Editing a nanobody against a Bacillota esterase domain protein

The target is an SGNH hydrolase-type esterase domain-containing protein from Bacillota.

Target sequence: MKIICFGDSNTWGYDPRSYLGERYPKDVRWTGLLSALPRLEVVNCGVNGRTIPNTPARVSAACAELGRYLPADVLLVMLGGNDLLCSPDFRAENVAERMERFLRDALPRLEPGRTLLVSPPPMRPGAWVDEERLITESARLGECLARTAEVLGLEFADAAAWAPGLCFDGVHLDEAGHRAVFEGVRRALGL

Starting nanobody: EVQLVESGGGLVQAGGSLRLSCAASGSLPIRNVMGWYRQAPGKQRVVVASISTSGRTLYSNSVKGRFTISRDNAKNTVYLQMNSLKPEDTAVYYCWLSNTPTLNYWGQGTQVTVSS

This is the structural model for those sequences.
């Protein structure tokens, strides 16, 4: 089974405790834990700071990136947190609208065997999460993205249900959070 | 590009006080977070305190009530007032600035040594 994980810094495995913005080791980050399962190939397409591709050029660039690893049995998409962080007026509905537009355009080009949409971990108070909108709207992403998955006929999982631990910044998974996401993704995929 | 220059470290006896300062220079976004991390010998770098441009503060539990973080937005300078210092506070203190959650800048560090 081949899984492509398309995501942001929480997929890349960014460790905000590191001196130089380093990456959690492969045996700590959830994609690496997943790749240790028998007969599983995991392609980590996480990029620090990634938002949902929202222009024709950005959609095409994302499809070219992912296309290098096709065919794939599963495309896993976990994005939306940076859309809230980078756009000061954004609500969960705005993120879900971007996701629907992106997936309607990208999925026919990529043709993965399955698509799993994962709502990202909700933000908590922390060094980068000091306004109510980020907490409130990230907590609402699960319900809005679940509707997006339903409309598009996709599999869905909500990382909020896994209660993943976060670092001091209120945004990035800690080591226990990476393990919680691994366990949740494994269950969602029936592995 | 952003540069961070720390000052104010040194040797102090337990129960004493120090004040660290860190000046940021370069092209800074209007909204950012500044703060301090510390690294004791053989330990991982851990957060001490942070302050946003709006003045919101966070402290690690080990320093609450003893340390106070403040900033001067006009000078892009962050301060850490460290009172009631303990030998356990001995570490290299790093100034830290975050202009996005995944774009961080670090100072070279300043040594704080608390003798018993």
């Amino acid at each position: 089974m081949k899984i492509i994980c398309f995501g942001d810094s929480n997929t890349w495995g960014y460790d905000p405790r590191s001196y130089l913005g380093e990456r959690y080791p492969k045996d700590v980050r959830w994609t690496g834990l997943l790749s240790a399962l028998p007969r599983l190939e995991v392609v980590n397409c996480g990029v620090n700071g990634r938002t949902i591709p929202n222009t024709p050029a950005r959609v095409s660039a994302a499809c070219a990136e992912l296309g290098r690893y096709l065919p794939a049995d599963v495309l896993l998409v976990m994005l939306g947190g940076n859309d809230l962080l980078c756009s000061p007026d954004f609500r969960a509905e705005n993120v879900a609208e971007r996701m629907e537009r992106f997936l309607r355009d990208a999925l026919p080009r990529l043709e993965p065997g399955r698509t799993l949409l994962v709502s990202p971990p909700p933000m908590r108070p922390g060094a980068w999460v000091d306004e109510e909108r980020l907490i409130t709207e990230s907590a609402r992403l699960g319900e809005c993205l679940a509707r997006t998955a339903e409309v598009l006929g996709l599999e869905f999982a909500d990382a909020a249900a896994w209660a993943p631990g976060l670092c001091f910044d209120g945004v990035h998974l800690d080591e226990a959070g990476h393990r919680a996401v691994f366990e949740g993704v494994r269950r969602a995929l029936g592995l | 590009e952003v540069q961070l220059v720390e000052s104010g470290g040194g040797l102090v006896q337990a129960g004493g006080s120090l004040r660290l300062s860190c000046a940021a220079s370069g092209s800074l976004p209007i909204r950012n977070v500044m703060g301090w991390y510390r690294q004791a010998p053989g330990k991982q770098r851990v957060v001490v305190a942070s302050i946003s441009t709006s003045g919101r503060t966070l402290y690690s539990n080990s320093v609450k009530g003893r340390f106070t973080i403040s900033r001067d937005n006009a000078k892009n300078t962050v301060y850490l007032q460290m009172n009631s210092l303990k030998p356990e506070d001995t570490a290299v203190y790093y100034c830290w600035l975050s202009n996005t959650p995944t774009l961080n800048y670090w100072g070279q560090g300043t040594q704080v040594t608390v003798s018993s």

All structures and binding effects described here are predicted by computation, and none is measured.

Trial 1. What happens when the binder changes R to K at position 31 in CDR1 and R to Y at position 56 in CDR2?

Result: The pair is predicted to improve binding and becomes the running best. R31 only grazes the target's D130 and E131, whereas K31 rests against target W128 and forms a salt bridge with D130. Y56 still touches D130 but lacks the arginine's hydrogen bond to its backbone. Neither edit can be credited alone.

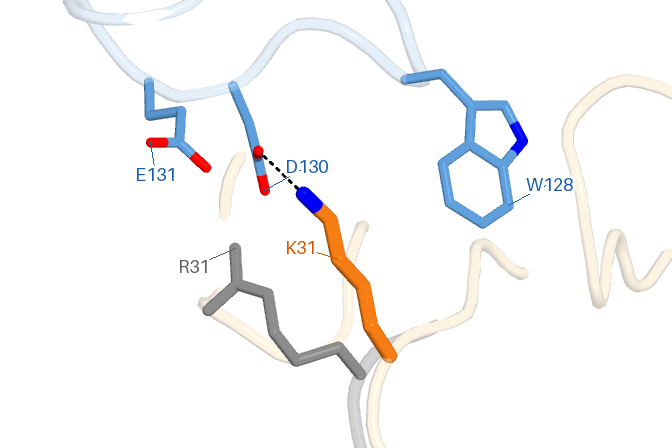
R to K at position 31, with the old side chain gray, the new one orange, and target W128, D130 and E131 blue. Only one of the repeated predictions is pictured each time, with dashes for its possible hydrogen bonds; only those that persist from model to model count as bonds in the text.

Trial 2. How does V to D at position 33 in CDR1 fare?

Result: It is predicted to destabilize the complex greatly and is dropped. V33 lies against target A127 and W128, while the aspartate variant cannot be placed reliably. Burying a charge against these nonpolar groups is probably costly.

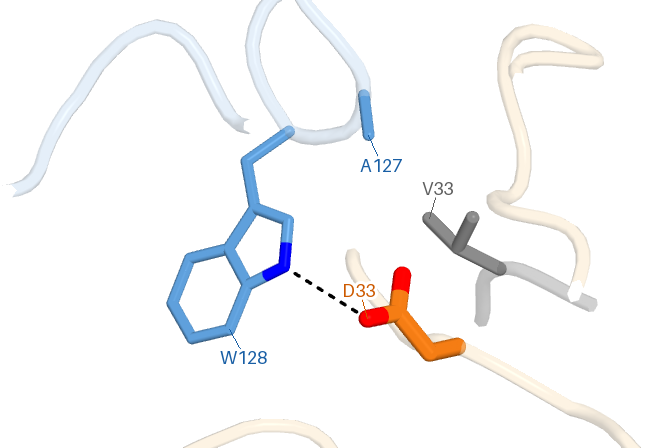
V to D at position 33, beside target A127 and W128.

Trial 3. What does L to V at position 58 in CDR2 do?

Result: This edit is expected to help and is carried forward. Both side chains touch target G126, but binder Y56 now meets G126 too, and binder Y37 gains a hydrogen bond to the backbone of target P16. The shorter side chain may let the surfaces settle closer.

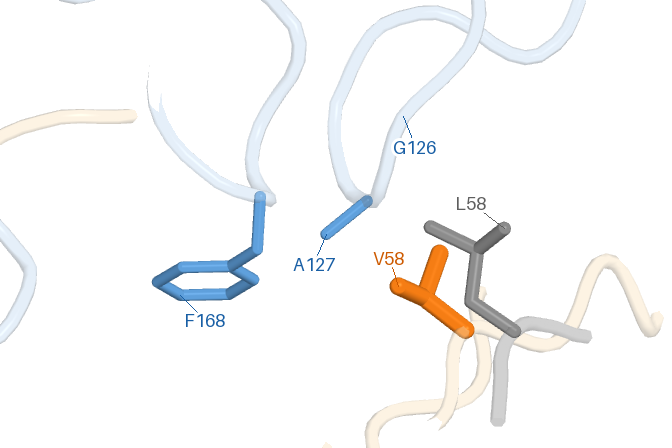
L to V at position 58, with target G126, A127 and F168.

Trial 4. What follows from N to K at position 104 in CDR3?

Result: The edit is computed to be highly unfavorable, so N104 stays. Lysine keeps the hydrogen bond to target Y14 and adds one to the backbone of target P16. These contacts do not explain the loss.

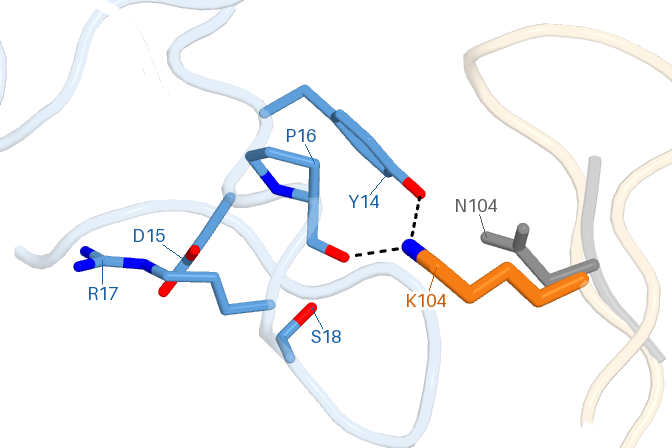
N to K at position 104, near target Y14 and P16.

Trial 5. How do S to M at position 50 in CDR2 and T to S at position 100 in CDR3 fare together?

Result: They are predicted to impair binding severely, and both are discarded. Binder position 100 skims target W128 either way. S50 brushes target A127, while M50 reaches target F168. Binder Y56 gains contact with A127, but binder V47 and W96 lose F168, and V58 loses target G126. Methionine may displace its neighbors, though its effect is not isolated.

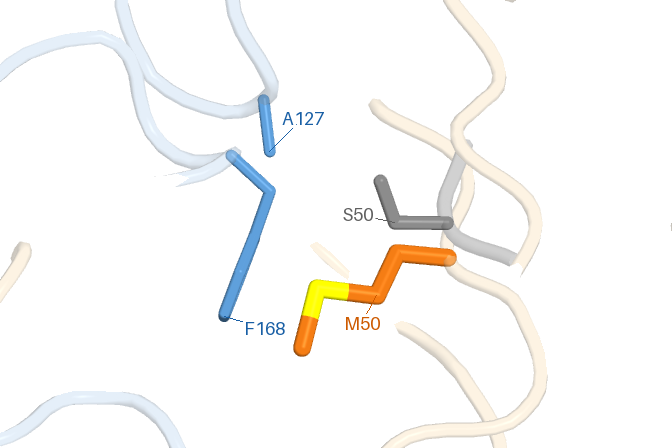
S to M at position 50, with target A127 and F168.

Trial 6. What is the effect of S to T at position 98 in CDR3?

Result: It is expected to hurt badly, and serine stays. Both residues touch target W128, but only serine hydrogen-bonds to it. Threonine's extra methyl may turn the hydroxyl out of line.

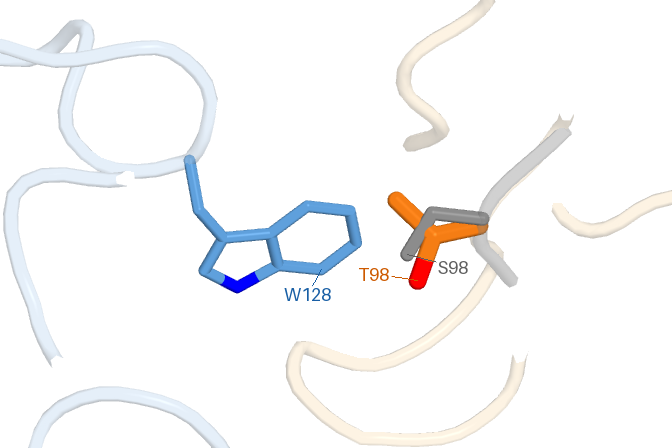
S to T at position 98, beside target W128.

Trial 7. What about P to L at position 101 in CDR3?

Result: Leucine is predicted to destabilize the complex sharply and is rejected. Proline sits against target W128, and no dependable binding arrangement emerges with leucine. The rigid proline ring may both shape the loop and fit the tryptophan.

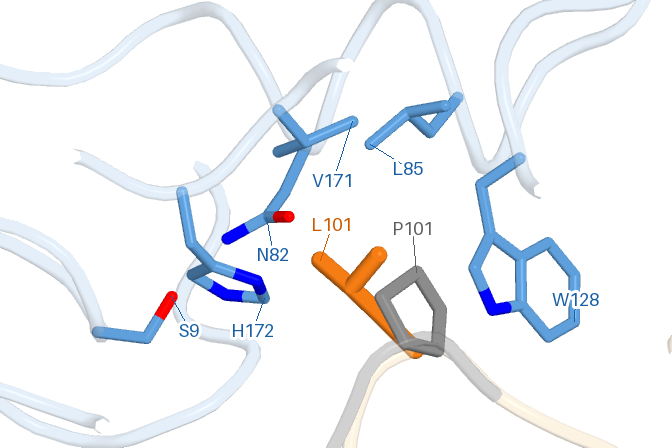
P to L at position 101, among target L85, W128 and H172.

Trial 8. How does V to D at position 58 compare with the running best?

Result: Aspartate is computed to be very unfavorable, so valine remains. The residue loses target G126 and only skims target F168, although binder Y56 picks up target P125. A charge seems poorly suited to a contact that leucine and valine can both make.

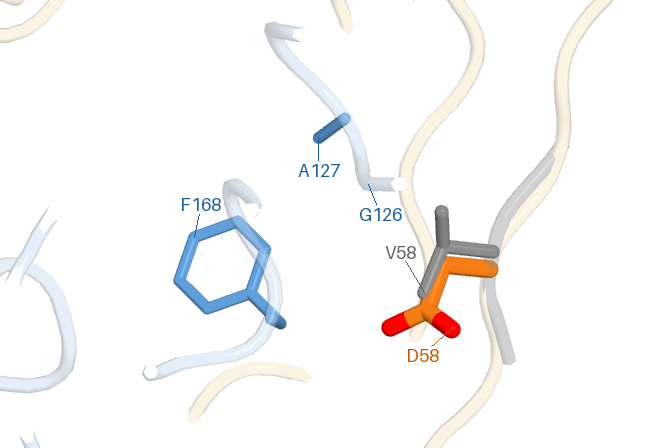
V to D at position 58, with target G126, A127 and F168.

Trial 9. What comes of N to D at position 32 in CDR1?

Result: The edit is predicted to impair binding greatly and is dropped. Both residues have only glancing contact with target W128, which leaves the outcome unexplained.

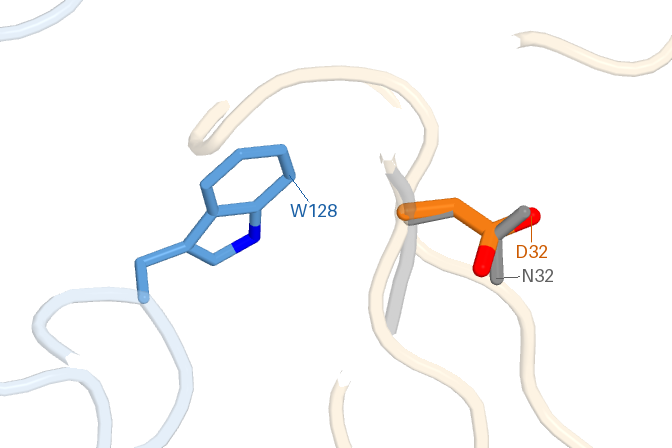
N to D at position 32, near target W128.

Trial 10. What does S to R at position 52 in CDR2 do?

Result: Arginine is expected to hurt a great deal, so S52 stays. Serine hydrogen-bonds to target D130. Arginine forms a salt bridge there, presses against target A127, W128 and D130, and hydrogen-bonds to the W128 backbone. Binder K31, however, loses both W128 and its D130 salt bridge, suggesting that the two positive side chains compete for one site.

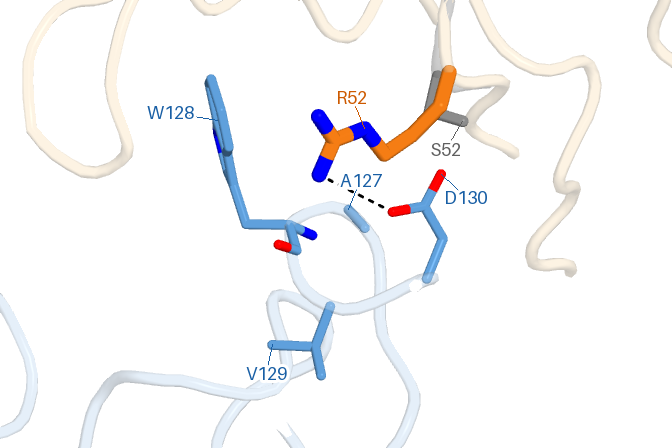
S to R at position 52, with target A127, W128 and D130.

Trial 11. How does Y to K at position 56 fare?

Result: It is computed to be unfavorable, and tyrosine is kept. Y56 touches target G126 and D130, while lysine retains only D130. A broad ring may cover this loop better than a flexible chain, even one whose charge complements D130.

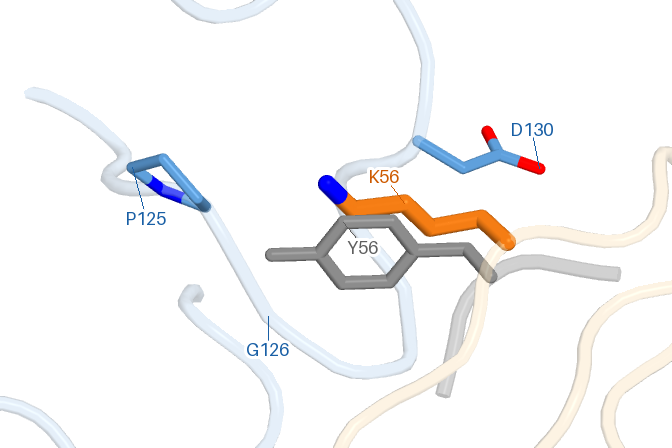
Y to K at position 56, beside target P125, G126 and D130.

Trial 12. What happens with S to Y at position 98?

Result: Tyrosine is predicted to destabilize the complex severely and is discarded. Serine hydrogen-bonds to target W128, whereas the variant has no reliably modelled placement. Together with the threonine result, this suggests there is little spare room here.

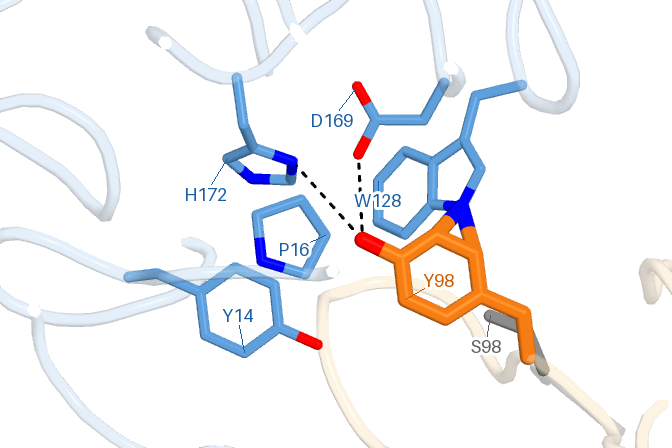
S to Y at position 98, among target Y14, W128 and H172.

Trial 13. What is the effect of N to L at position 99 in CDR3?

Result: Leucine is predicted to stabilize the complex and joins the running best. Either residue merely brushes target W128, while binder S52 now sits more snugly against target D130. The benefit may be indirect, perhaps through loop shape, since leucine's own contacts do not explain it.

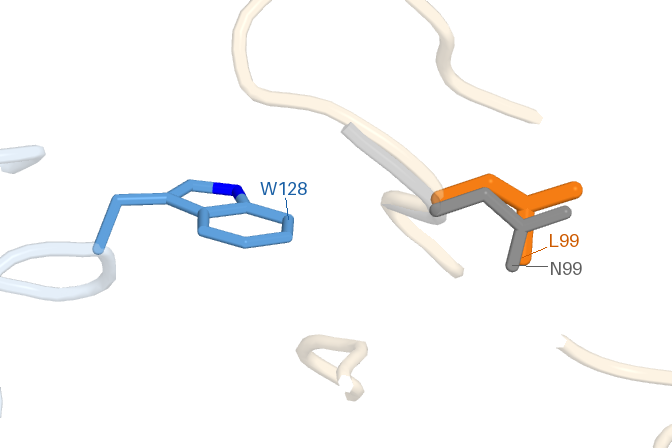
N to L at position 99, near target W128.

Trial 14. What comes of pairing S to R at position 52 with Y to R at position 56?

Result: The pair is computed to be strongly unfavorable, and neither edit is kept. Both positions already touch target D130. Now both form salt bridges with it, and R56 hydrogen-bonds to its backbone. But the binder loses the hydrogen bonds from S52 and S54 to D130, the salt bridge that K31 by now makes with target E131, and the contact of V58 with target G126. The arginines appear to disrupt more than they supply.

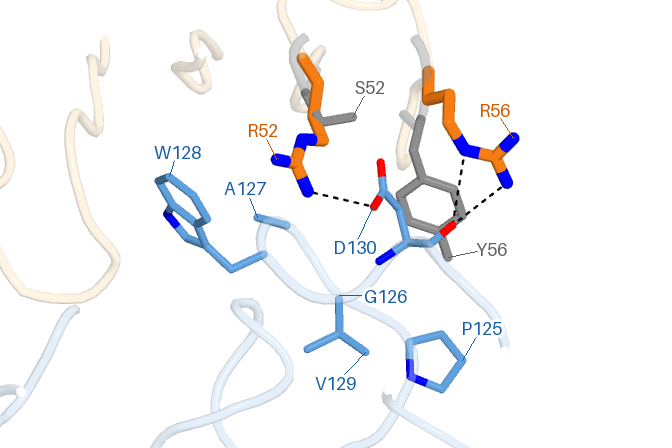
S to R at position 52 and Y to R at position 56, along target P125 through D130.

Trial 15. What about S to K at position 50?

Result: This edit is expected to hurt greatly and is dropped. Serine scarcely reaches target A127, and the lysine variant cannot be positioned with confidence. As with methionine, a long side chain may not fit.

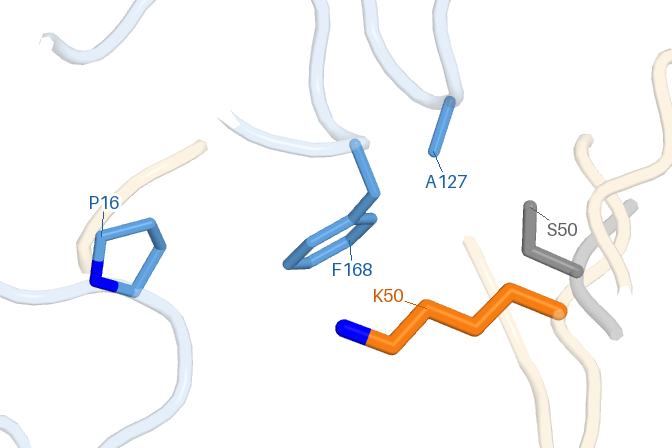
S to K at position 50, with target P16, A127 and F168.

Trial 16. How does Y to F at position 56 compare?

Result: Predicted binding is essentially unchanged, and the running best keeps tyrosine. Both rings lie against target D130, so the hydroxyl seems dispensable.

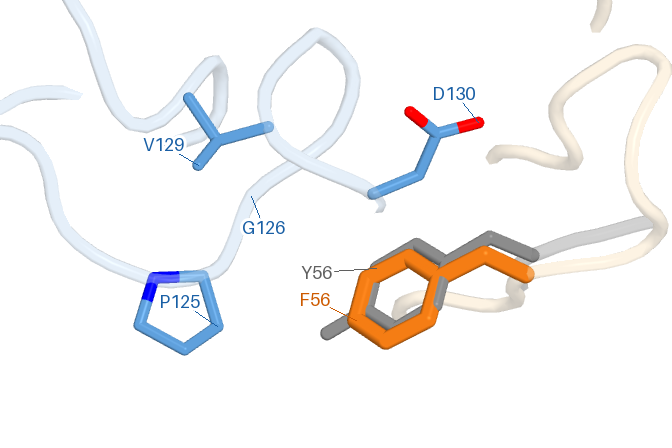
Y to F at position 56, beside target G126 and D130.

Trial 17. What follows from V to E at position 33 together with T to F at position 100?

Result: The pair is predicted to impair binding sharply and is rejected. V33 contacts target A127 and W128, and T100 grazes W128, but the variant yields no trustworthy arrangement. The glutamate echoes the earlier aspartate at position 33, although the bulky phenylalanine could also contribute.

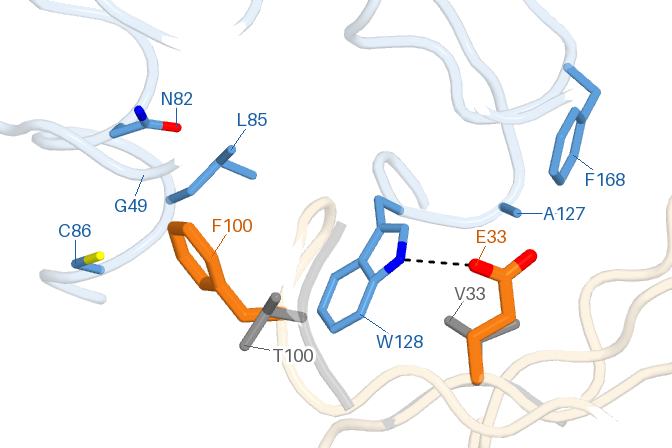
V to E at position 33 and T to F at position 100, with target L85, A127 and W128.

Trial 18. What does P to F at position 101 do?

Result: Phenylalanine is computed to be highly unfavorable, so proline stays. F101 keeps contact with target W128, reaches target G49, N82, L85 and H172, and hydrogen-bonds through its backbone to target Y14. Binder Y37 also meets target R17. The added contacts do not explain the loss, which, as with leucine, may reflect a need for proline's rigidity.

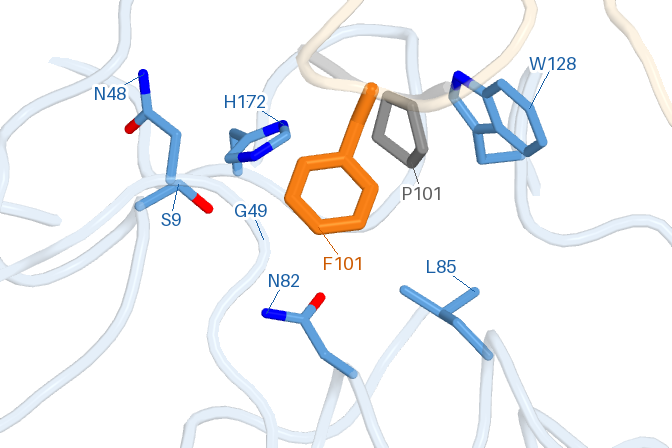
P to F at position 101, among target G49, N82, L85, W128 and H172.

The overall best design comes from trial 13 and carries R to K at position 31, R to Y at position 56, L to V at position 58 and N to L at position 99. Together these edits are predicted to improve binding greatly over the start, and the interface is modelled with confidence.

Final nanobody: EVQLVESGGGLVQAGGSLRLSCAASGSLPIKNVMGWYRQAPGKQRVVVASISTSGYTVYSNSVKGRFTISRDNAKNTVYLQMNSLKPEDTAVYYCWLSLTPTLNYWGQGTQVTVSS

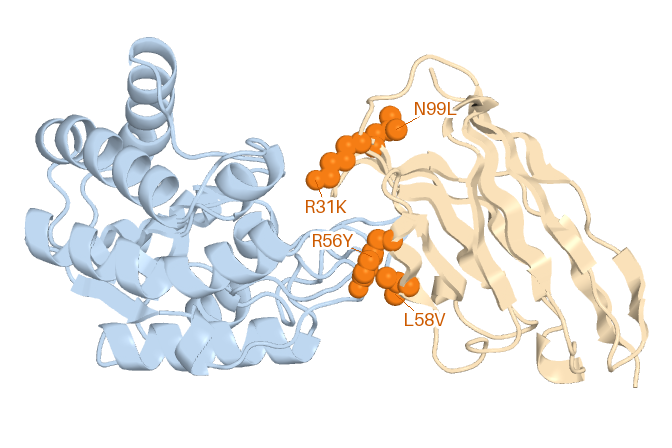
The final complex, with the target pale blue, the binder pale orange, and side chains that differ from the start as orange spheres.

The predictions favor a binder that fits closely around the target loop from G126 to E131. Target W128 is best met by nonpolar V33, small hydrogen-bonding S98 and rigid P101, along with K31, which also pairs with target E131. At target D130, they favor the small hydroxyl side chains of binder S52 and S54 and an aromatic ring at position 56, with compact V58 against target G126. Leucine is preferred to asparagine at binder position 99 despite little direct contact. Beyond that loop, binder Y37, V47 and W96 surround target F168, binder R45 and W106 meet target Y19, and binder T102 and N104 engage target Y14.

In the binder, the predictions argue against acidic residues at 32, 33 and 58, long side chains at 50, arginine at 52, lysine at 56 or 104, enlarging S98 and replacing P101. Extra contacts or salt bridges do not ensure better predicted binding, especially when they displace those a neighbor already makes.